# Fitting an antibody to a polar turn and its flanking strands

Polar protein surfaces pose a chemical problem: their charges and hydroxyls are already satisfied by water, so a binder must replace the interactions it displaces. The site here, on a secretion system C-terminal sorting domain-containing protein from Flavobacteriales, combined an acidic turn with strands bearing serines, threonines, an arginine and exposed aromatic rings.

Target sequence: MKHFILFISFLIFTLGTASAQSRFDQDKGSISIYPNPTSATFTIKFDNPSKASSVSIYSIIGNEVMSKKLDGSSKMNFNVQGLKKGKYIVRVFNEDGTTETQSLIKN

Starting antibody Fv: VH: QVQLVQSGAEVKKPGASVKVSCKASGYTSAHDVINWVRQAPGQGLEWMGDIKPANGDTQYDKKFQGRVTMTRDTSISTAYMELSRLRSDDTAVYYCARSVRYGDKLSTLLVWGQGTTVTVSS VL: DIQMTQSPSFLSASVGDRVTITCRASQGIEVYLAWYQQKPEKAPKRLIYAARLLASGVPSRFSGSGSGTEFTLTISSLQPEDFATYYCQQYRSYPLTFGQGTKLEIK

Predicted complex (target, then binder):
């Protein structure tokens, strides 16, 4: 009886990890950012830029500190010299309403 | 340009089933999702569920679980929504709407069909 | 499930007025909110995505703001073609849910 209960618990636990399949879809990012960390500027490279509409940069507490409309280029440069040192979230907004995110470290 | 064209109006008796079609024309993607949204007379919008035509995966709102079946025929770019055991309060306009889904990333309803009126009366 | 509550349910206004419609989510949805406009006997049309980004072809008098749980749609100067019903909709998680709608009528 104890082994049967453990087996059922183990099955439920492994079924609960089925959501790992959706993690693979999440990890298929369409952007790269460099240099990261940065002291002054960074570049976003869009692997599939045809749907991206804008980029926003957020502080870790959620305040938007910068935004920029995209022009369809495969790369765009950003001047962050005026940002305080720390961690930021770079978020690309697509026309369908989906987003892509990357962490940015400002020295 | 993607368009969604739905089947025509239906009149049904309580207890019957209805199957509404939604044909996509134009460019489609493996990430496309067809949503079904209904609107009772004078009421708001109610999401029923969706289907990803590329693989047939479905997601249903709990309210319709057990009564709704969403299917597709990829050879004619058509999605279907079937609602069974109809009641008078299922009287509504039924819309299909295209979105996209990348894993667990959801999107907005980008393109809407014209709507299909379903009337359930004795 | 995430409930979306719109306010007001009905709004009477004149051409040229500035109007604001609010939408509250029962849980945090970040920026994953859309606004739709629906005219009588027509399918809804997307106005705003990602809480604040204007959909293609939508006039600039429409704007959106908010994040988390509180969101607004603003029409800066009402035009005759803007008299319609407006819906917010969260797309953060399943099931997708709409607000109950705001009917905007001529005063």
């Amino acid at each position: 009886m104890k082994h049967f209960i453990l087996f059922i618990s183990f099955l439920i636990f492994t079924l609960g990890t089925a959501s790992a399949q959706s993690r693979f879809d999440q990890d298929k990012g369409s952007i790269s950012i460099y240099p990261n960390p940065t002291s002054a500027t960074f570049t976003i490279k869009f692997d599939n830029p045809s749907k991206a509409s804008s980029v926003s940069i957020y502080s870790i507490i959620g305040n938007e500190v910068m935004s920029k409309k995209l022009d369809g280029s495969s790369k765009m440069n950003f001047n962050v010299q005026g940002l305080k040192k720390g961690k930021y979230i770079v978020r690309v907004f697509n026309e369908d309403g989906t987003t892509e995110t990357q962490s940015l470290i400002k020295n | 340009q993607v368009q969604l064209v739905q089947s025509g109006a239906e009149v049904k008796k309580p207890g019957a089933s209805v199957k509404v079609s939604c044909k996509a024309s134009g460019y489609t993607s493996a990430h496309d999702v067809i949503n079904w949204v209904r609107q009772a007379p004078g009421q708001g919008l109610e999401w029923m569920g969706d289907i990803k035509p590329a693989n047939g995966d479905t997601q249903y709102d709990k309210k319709f679980q057990g009564r709704v079946t969403m299917t597709r025929d990829t050879s004619i770019s058509t999605a279907y929504m079937e609602l069974s055991r109809l009641r008078s309060d299922d009287t509504a306009v039924y819309y299909c709407a295209r979105s996209v889904r990348y894993g667990d990333k959801l999107s907005t309803l980008l393109v809407w069909g014209q709507g299909t009126t379903v009337t359930v009366s004795s | 499930d995430i409930q979306m509550t719109q306010s007001p349910s009905f709004l009477s206004a004149s051409v040229g007025d500035r109007v604001t419609i609010t939408c509250r989510a029962s849980q945090g949805i970040e920026v994953y909110l859309a606004w739709y406009q629906q005219k009588p006997e027509k399918a809804p049309k997307r106005l705003i995505y990602a809480a604040r980004l204007l959909a293609s072809g939508v006039p600039s008098r429409f704007s959106g703001s908010g994040s988390g749980t509180e969101f607004t749609l603003t029409i800066s100067s009402l035009q005759p073609e803007d008299f319609a019903t407006y819906y917010c909709q969260q797309y953060r998680s399943y099931p997708l849910t709409f607000g109950q709608g705001t009917k905007l009528e001529i005063k």

All structures and binding effects described here were computed, and none was measured. Residues are numbered sequentially along each chain, and antibody residues are marked heavy or light.

In the starting model, heavy CDR3 gathered around target D96 in the turn. The light chain met its neighbours, target E95 and G97, and extended across the strands. Each mutant was compared with the parent, the best design at that point.

## The light chain against the turn's backbone

Light Y91S was predicted to weaken binding. In the parent, this CDR3 tyrosine lay against target G97 and hydrogen-bonded to its backbone. Glycine leaves the main chain accessible to a flat ring, and serine was probably too short to reach it. The mutant could not be placed reliably, so its own contacts remained unknown.

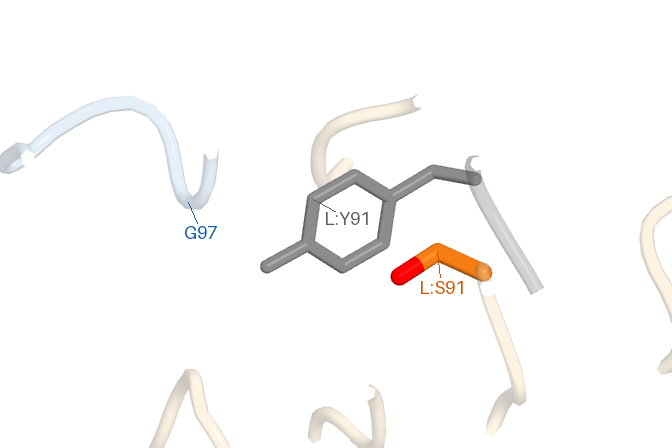
Light Y91S is shown beside target G97, with the old side chain gray, the new one orange and the target blue. In every panel, a dashed line is a polar contact in that particular model; the description keeps to bonds found in a majority of the models.

Light Y91L also weakened predicted binding, and it gave no dependable model of the complex. Leucine offered hydrophobic bulk but lacked both ring and hydroxyl. Together with the serine result, this suggested that target G97 was best met by a side chain combining reach, flatness and a hydrogen-bonding tip.

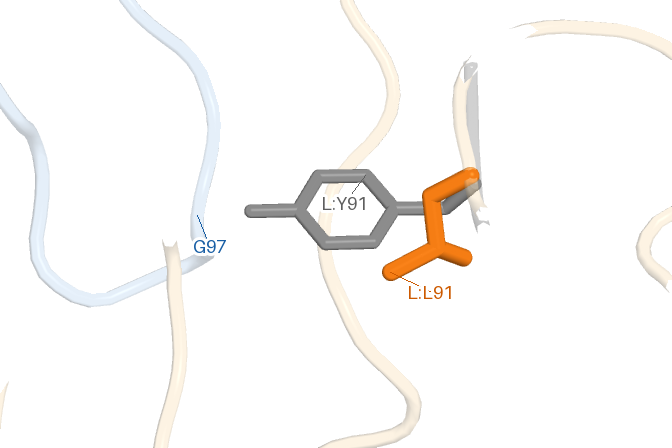
Light Y91L is overlaid on the parent's pose beside target G97.

## Around the acidic turn

Together, heavy V100Y, heavy Y102S and light Y49N were predicted to weaken binding. In the parent's heavy CDR3, the valine touched target D96 and the tyrosine touched target T98. Light Y49, a framework residue, covered target E95 and G97 while hydrogen-bonding to target S53. Losing aromatic surface or crowding the turn could have hurt, but the mutant's placement was uncertain and no edit was isolated.

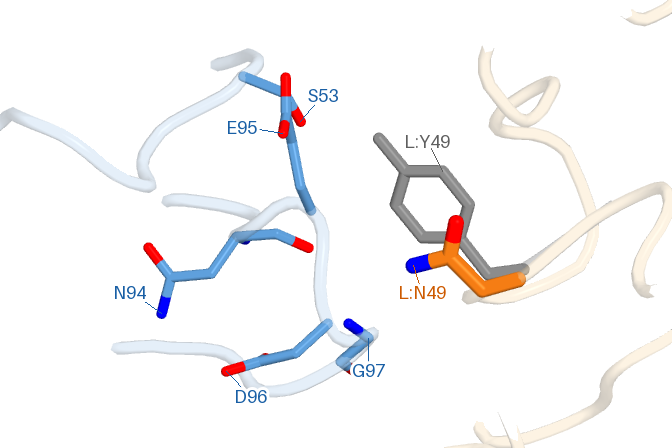
Light Y49N is overlaid on the parent's pose near target S53, E95 and G97.

Weaker binding was predicted for heavy Y102M, heavy S107M and heavy L110V combined. Heavy S107 and L110 had rested against target D96, and heavy Y102 against target T98. The edits exchanged a ring for a flexible chain, enlarged a small residue and shortened a leucine. They may have spoiled the loop's fit, although no trustworthy pose emerged to show how.

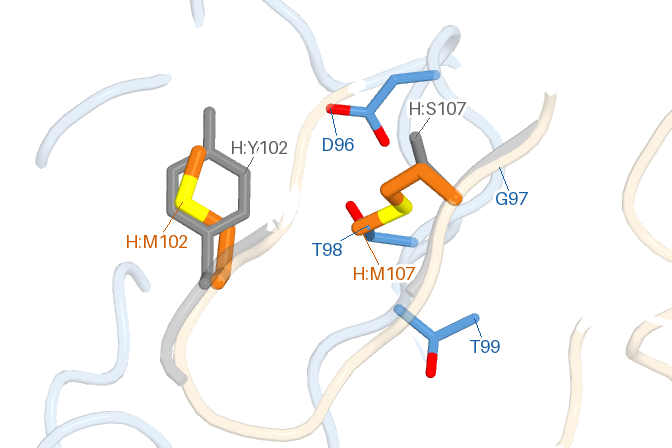
Heavy Y102M and S107M are overlaid on the parent's pose near target D96 and T98.

Heavy V100E alone was predicted to weaken binding. Valine had packed against target D96, so glutamate would have brought one negative charge close to another. Repulsion and the cost of stripping water from a carboxylate were plausible causes, though the new contacts could not be established.

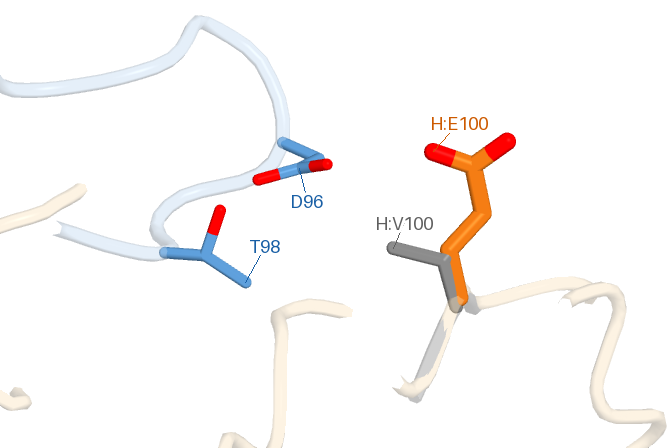
Heavy V100E is overlaid on the parent's pose beside target D96 and T98.

## Light CDR2 and the strand face

Combining heavy Y102T, light Y49R and light L53F weakened predicted binding. The original tyrosines had contacted the turn and target S53 and T98, while light L53 in CDR2 lay on target F93. With several contact patches altered and no reliable structure, this mutant alone could not reveal which edit was costly.

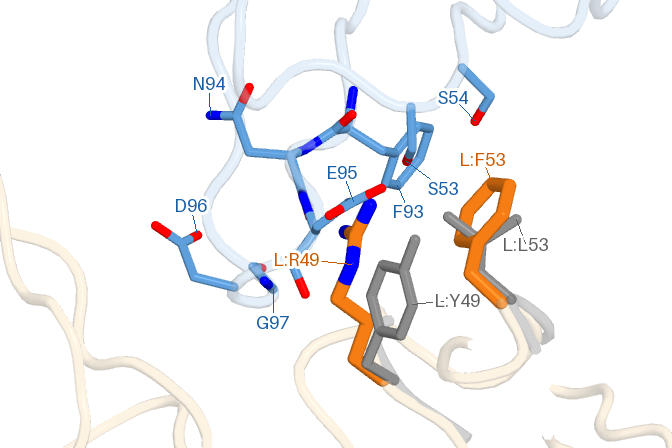
Light Y49R and L53F are overlaid on the parent's pose near target S53, S54, F93 and E95.

By itself, light L53F was predicted to strengthen binding greatly, and this mutant became the parent. Phenylalanine kept the contact with target F93 and also reached target S54. Its broad ring probably covered this patch more fully than leucine could, without burying a new polar group. The preceding loss therefore pointed to heavy Y102T, light Y49R or their combination, which had masked a favorable edit.

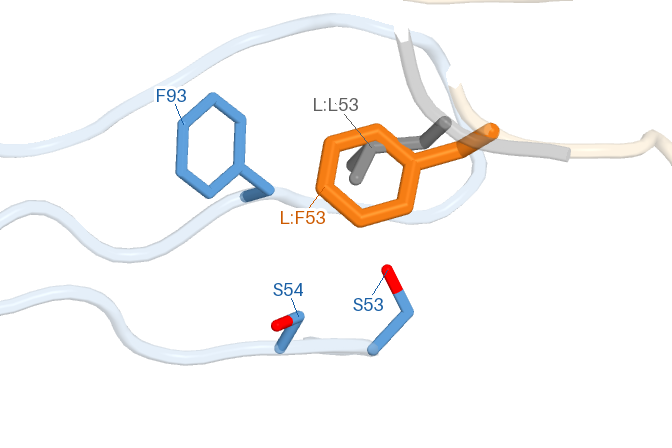
Light L53F is shown with target S53, S54 and F93.

## The CDR1 loops and the edges of the turn

Heavy A30I, heavy A54V and light E30D together strengthened predicted binding and were carried forward. Neither heavy position, in CDR1 and CDR2 respectively, had a persistent target contact before or after. In light CDR1, glutamate had only grazed target R91, whereas the shorter aspartate formed a salt bridge with it.

The pose shifted, light Y32 gained a hydrogen bond to target R91, and light A50 left target F93. Better charge pairing was an attractive explanation, but the grouped edits prevented assigning credit.

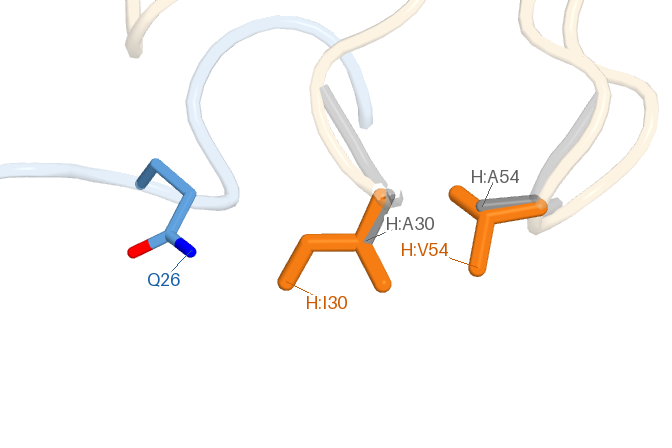
Heavy A30I and A54V are shown with target Q26, with the old binder overlaid on the new pose.

The pair heavy G103Y and light Y49T was predicted to weaken binding. Heavy position 103 made no lasting contact in this parent or the mutant. At light position 49, threonine lost the hydrogen bond to target S53 and merely brushed target E95 and G97. As the pose shifted, heavy Y102 and L110 lost their packing on target T98 and D96, respectively. The light tyrosine may thus have helped seat both chains.

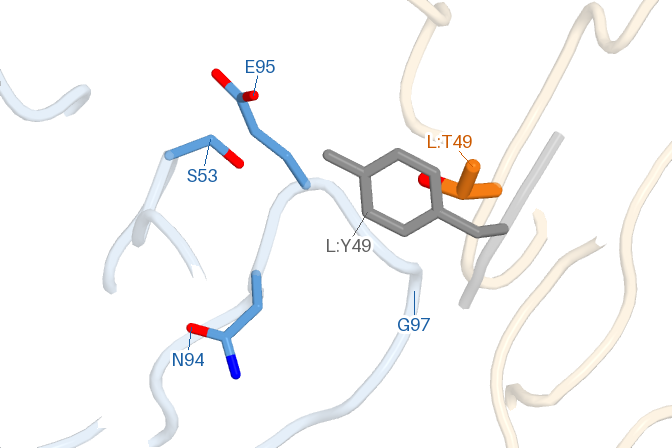
Light Y49T is shown with target S53, N94, E95 and G97.

Heavy I30A with light Y32F was predicted to strengthen binding, and both edits entered the parent. The restored heavy alanine, like the isoleucine, had no regular target partner. Light F32 kept its packing on target T99 in a shifted pose but gave up tyrosine's hydrogen bonds to target R91 and T99. Those bonds may not have repaid the cost of dehydrating the hydroxyl, although the contacts did not explain the gain and neither edit was tested alone.

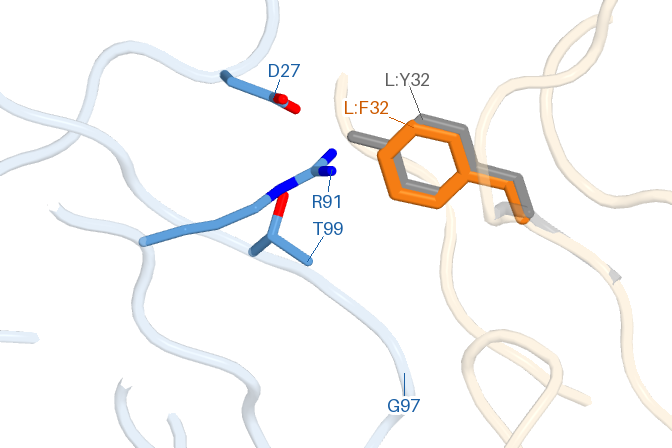
Light Y32F is shown near target R91 and T99, with the old binder overlaid on the new pose.

Predicted binding weakened with heavy V100R and light V31Y. The CDR1 tyrosine packed against target R91, F93 and T99, where valine had only skimmed the first two. Meanwhile, heavy R100 scarcely reached target D96, despite its complementary charge. Losing the compact valine's fit may have outweighed the added packing, or the new ring may itself have been unfavorable.

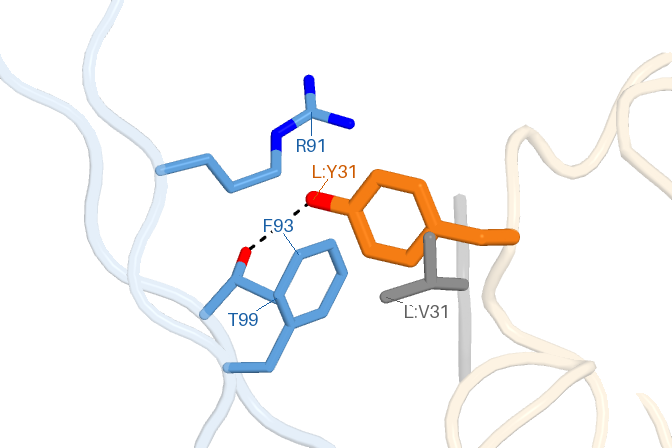
Light V31Y is shown with target R91, F93 and T99.

Heavy L110Y with light Y49R was predicted to weaken binding sharply. The arginine preserved tyrosine's contacts, added hydrogen bonds to the backbone of target N94 and E95, and formed a salt bridge with the latter. Light A50 also regained target F93. However, heavy Y110 lost leucine's packing on target D96, and heavy Y102 lost the hydrogen bond it made to that aspartate in the parent. The added polar contacts apparently could not offset the disruption there.

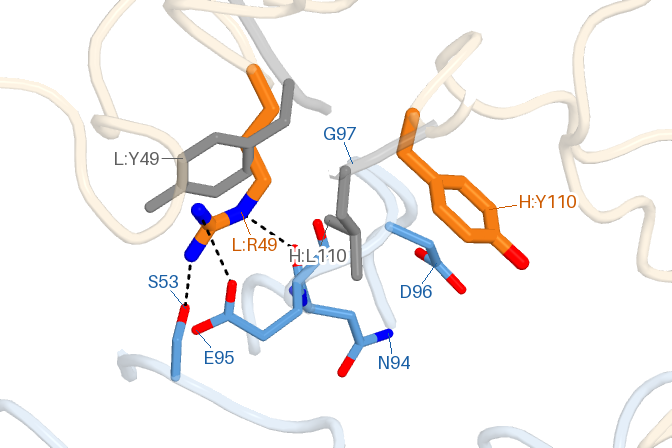
Light Y49R and heavy L110Y are shown near target S53, N94, E95 and D96.

## Light CDR1 beside target R91

A large weakening of binding was predicted for light V31F, light F32Y and light R92Y together. Light F31 pressed more fully against target R91 and F93, and light Y32 restored a hydrogen bond to target T99. Light position 92, in CDR3, had no stable contact either way. The pose moved, and heavy Y102 lost its hold on target D96 and T98, suggesting that local gains came at the other chain's expense.

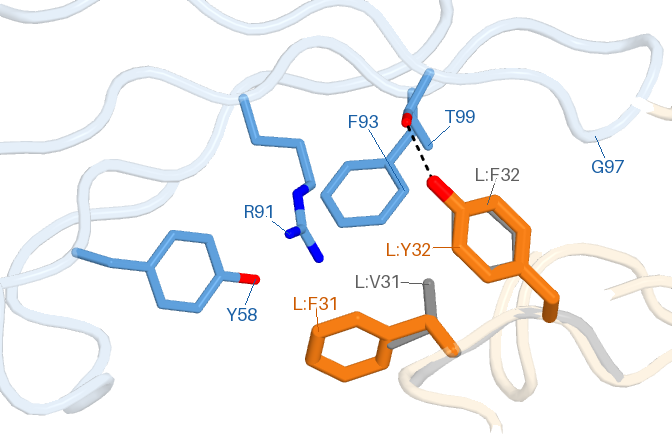
Light V31F and F32Y are shown near target R91, F93 and T99, with the old binder overlaid on the new pose.

The single edit light D30W was predicted to weaken binding greatly. Tryptophan lay against target R91 in place of the salt bridge, the pose shifted, and the hydrogen bond from heavy Y102 to target D96 disappeared. Although aromatic rings can pair well with arginine, this position appeared to prefer a small, negatively charged partner.

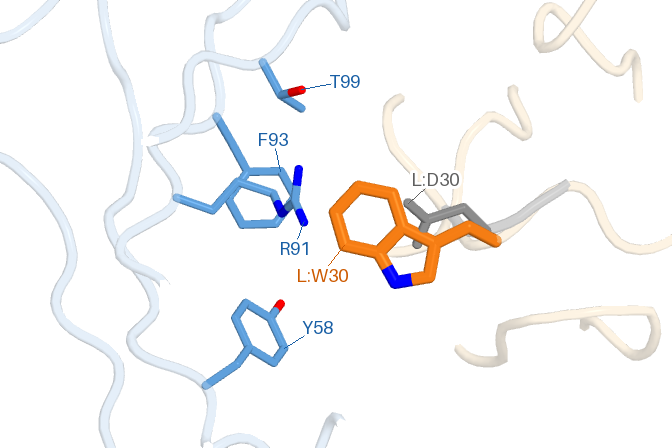
Light D30W is shown near target Y58, R91 and F93, with the old binder overlaid on the new pose.

## Heavy CDR3 along the strand and turn

Heavy K105E weakened predicted binding. Glutamate retained a hydrogen bond to the backbone of target T99, packed against target T98 and gained a salt bridge with target K28. Yet the pose shifted, and heavy Y102 again lost its bond to target D96. Salt bridges compete with water, and this one may have been worth less than the arrangement it displaced.

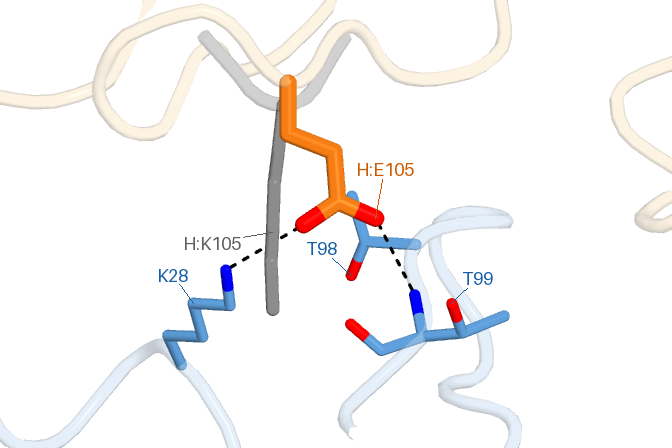
Heavy K105E is shown with target K28, T98 and T99, with the old binder overlaid on the new pose.

Pairing heavy K105Y with light F32Y was predicted to weaken binding. Heavy Y105 lost lysine's bond to the target T99 backbone, while light Y32 bonded to target R91 and T99. In the shifted pose, light R46 gained a salt bridge with target E95, but heavy Y102 no longer bonded to target D96. Light-chain gains again seemed insufficient to cover heavy-chain losses, though either edit could have contributed.

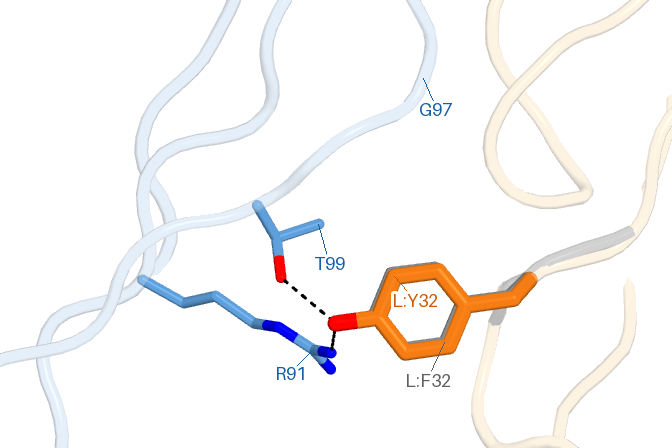
Light F32Y is shown with target R91, G97 and T99, with the old binder overlaid on the new pose.

For heavy L110Y with light Y49D, the prediction was much weaker binding. The antibody adopted a different pose, in which light D49 paired with target R91 in place of tyrosine's contacts with target S53 and the turn. Heavy Y110 lost target D96 and only grazed target T98. The acidic turn may have repelled the aspartate, but heavy L110Y, never tested alone, was also suspect.

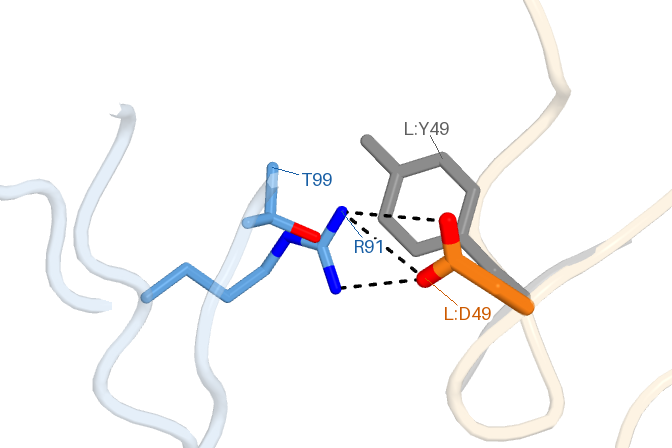
Light Y49D is shown with target R91 and T99, with the old binder overlaid on the new pose.

## The interface as a whole

The best design carried heavy A54V and light E30D, Y32F and L53F, with heavy position 30 back at alanine. It was predicted to bind far more strongly than the start, and its interface was modelled with confidence.

Final sequence: VH: QVQLVQSGAEVKKPGASVKVSCKASGYTSAHDVINWVRQAPGQGLEWMGDIKPVNGDTQYDKKFQGRVTMTRDTSISTAYMELSRLRSDDTAVYYCARSVRYGDKLSTLLVWGQGTTVTVSS VL: DIQMTQSPSFLSASVGDRVTITCRASQGIDVFLAWYQQKPEKAPKRLIYAARFLASGVPSRFSGSGSGTEFTLTISSLQPEDFATYYCQQYRSYPLTFGQGTKLEIK

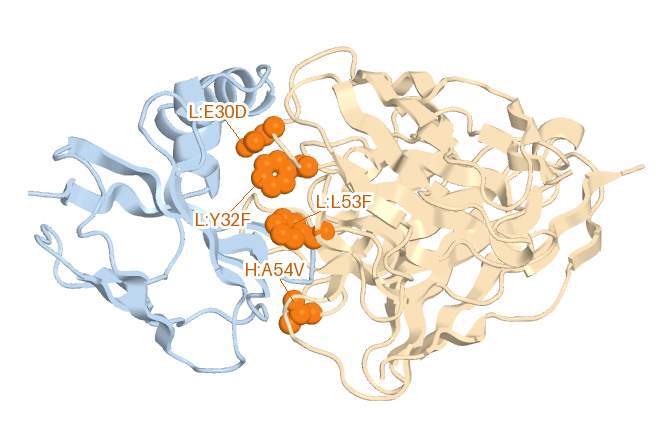
The final complex is shown with the target pale blue, the binder pale orange and side chains that differ from the start as orange spheres.

On the strands, the predictions most clearly favored phenylalanine at light position 53, against target S54 and F93. They also favored a short acid at light position 30 for target R91 and, less certainly, phenylalanine at light position 32 over target T99. Light R52, never varied, paired with target E64.

At the turn, the predictions favored keeping light Y49 and Y91, whose rings and hydroxyls supplied both packing and hydrogen bonds. Target D96 was enclosed by modestly sized heavy V100, S107 and L110 and hydrogen-bonded by heavy Y102 and T108, while heavy K105 held the target T99 backbone. Several of these preferences rested only on grouped edits or modelled contacts.

The predictions argued against shrinking those tyrosines, placing acids or bulky groups against the acidic turn, and trading the salt bridge to target R91 for a large ring. Added contacts elsewhere brought no predicted benefit when the heavy chain's grip on target D96 loosened.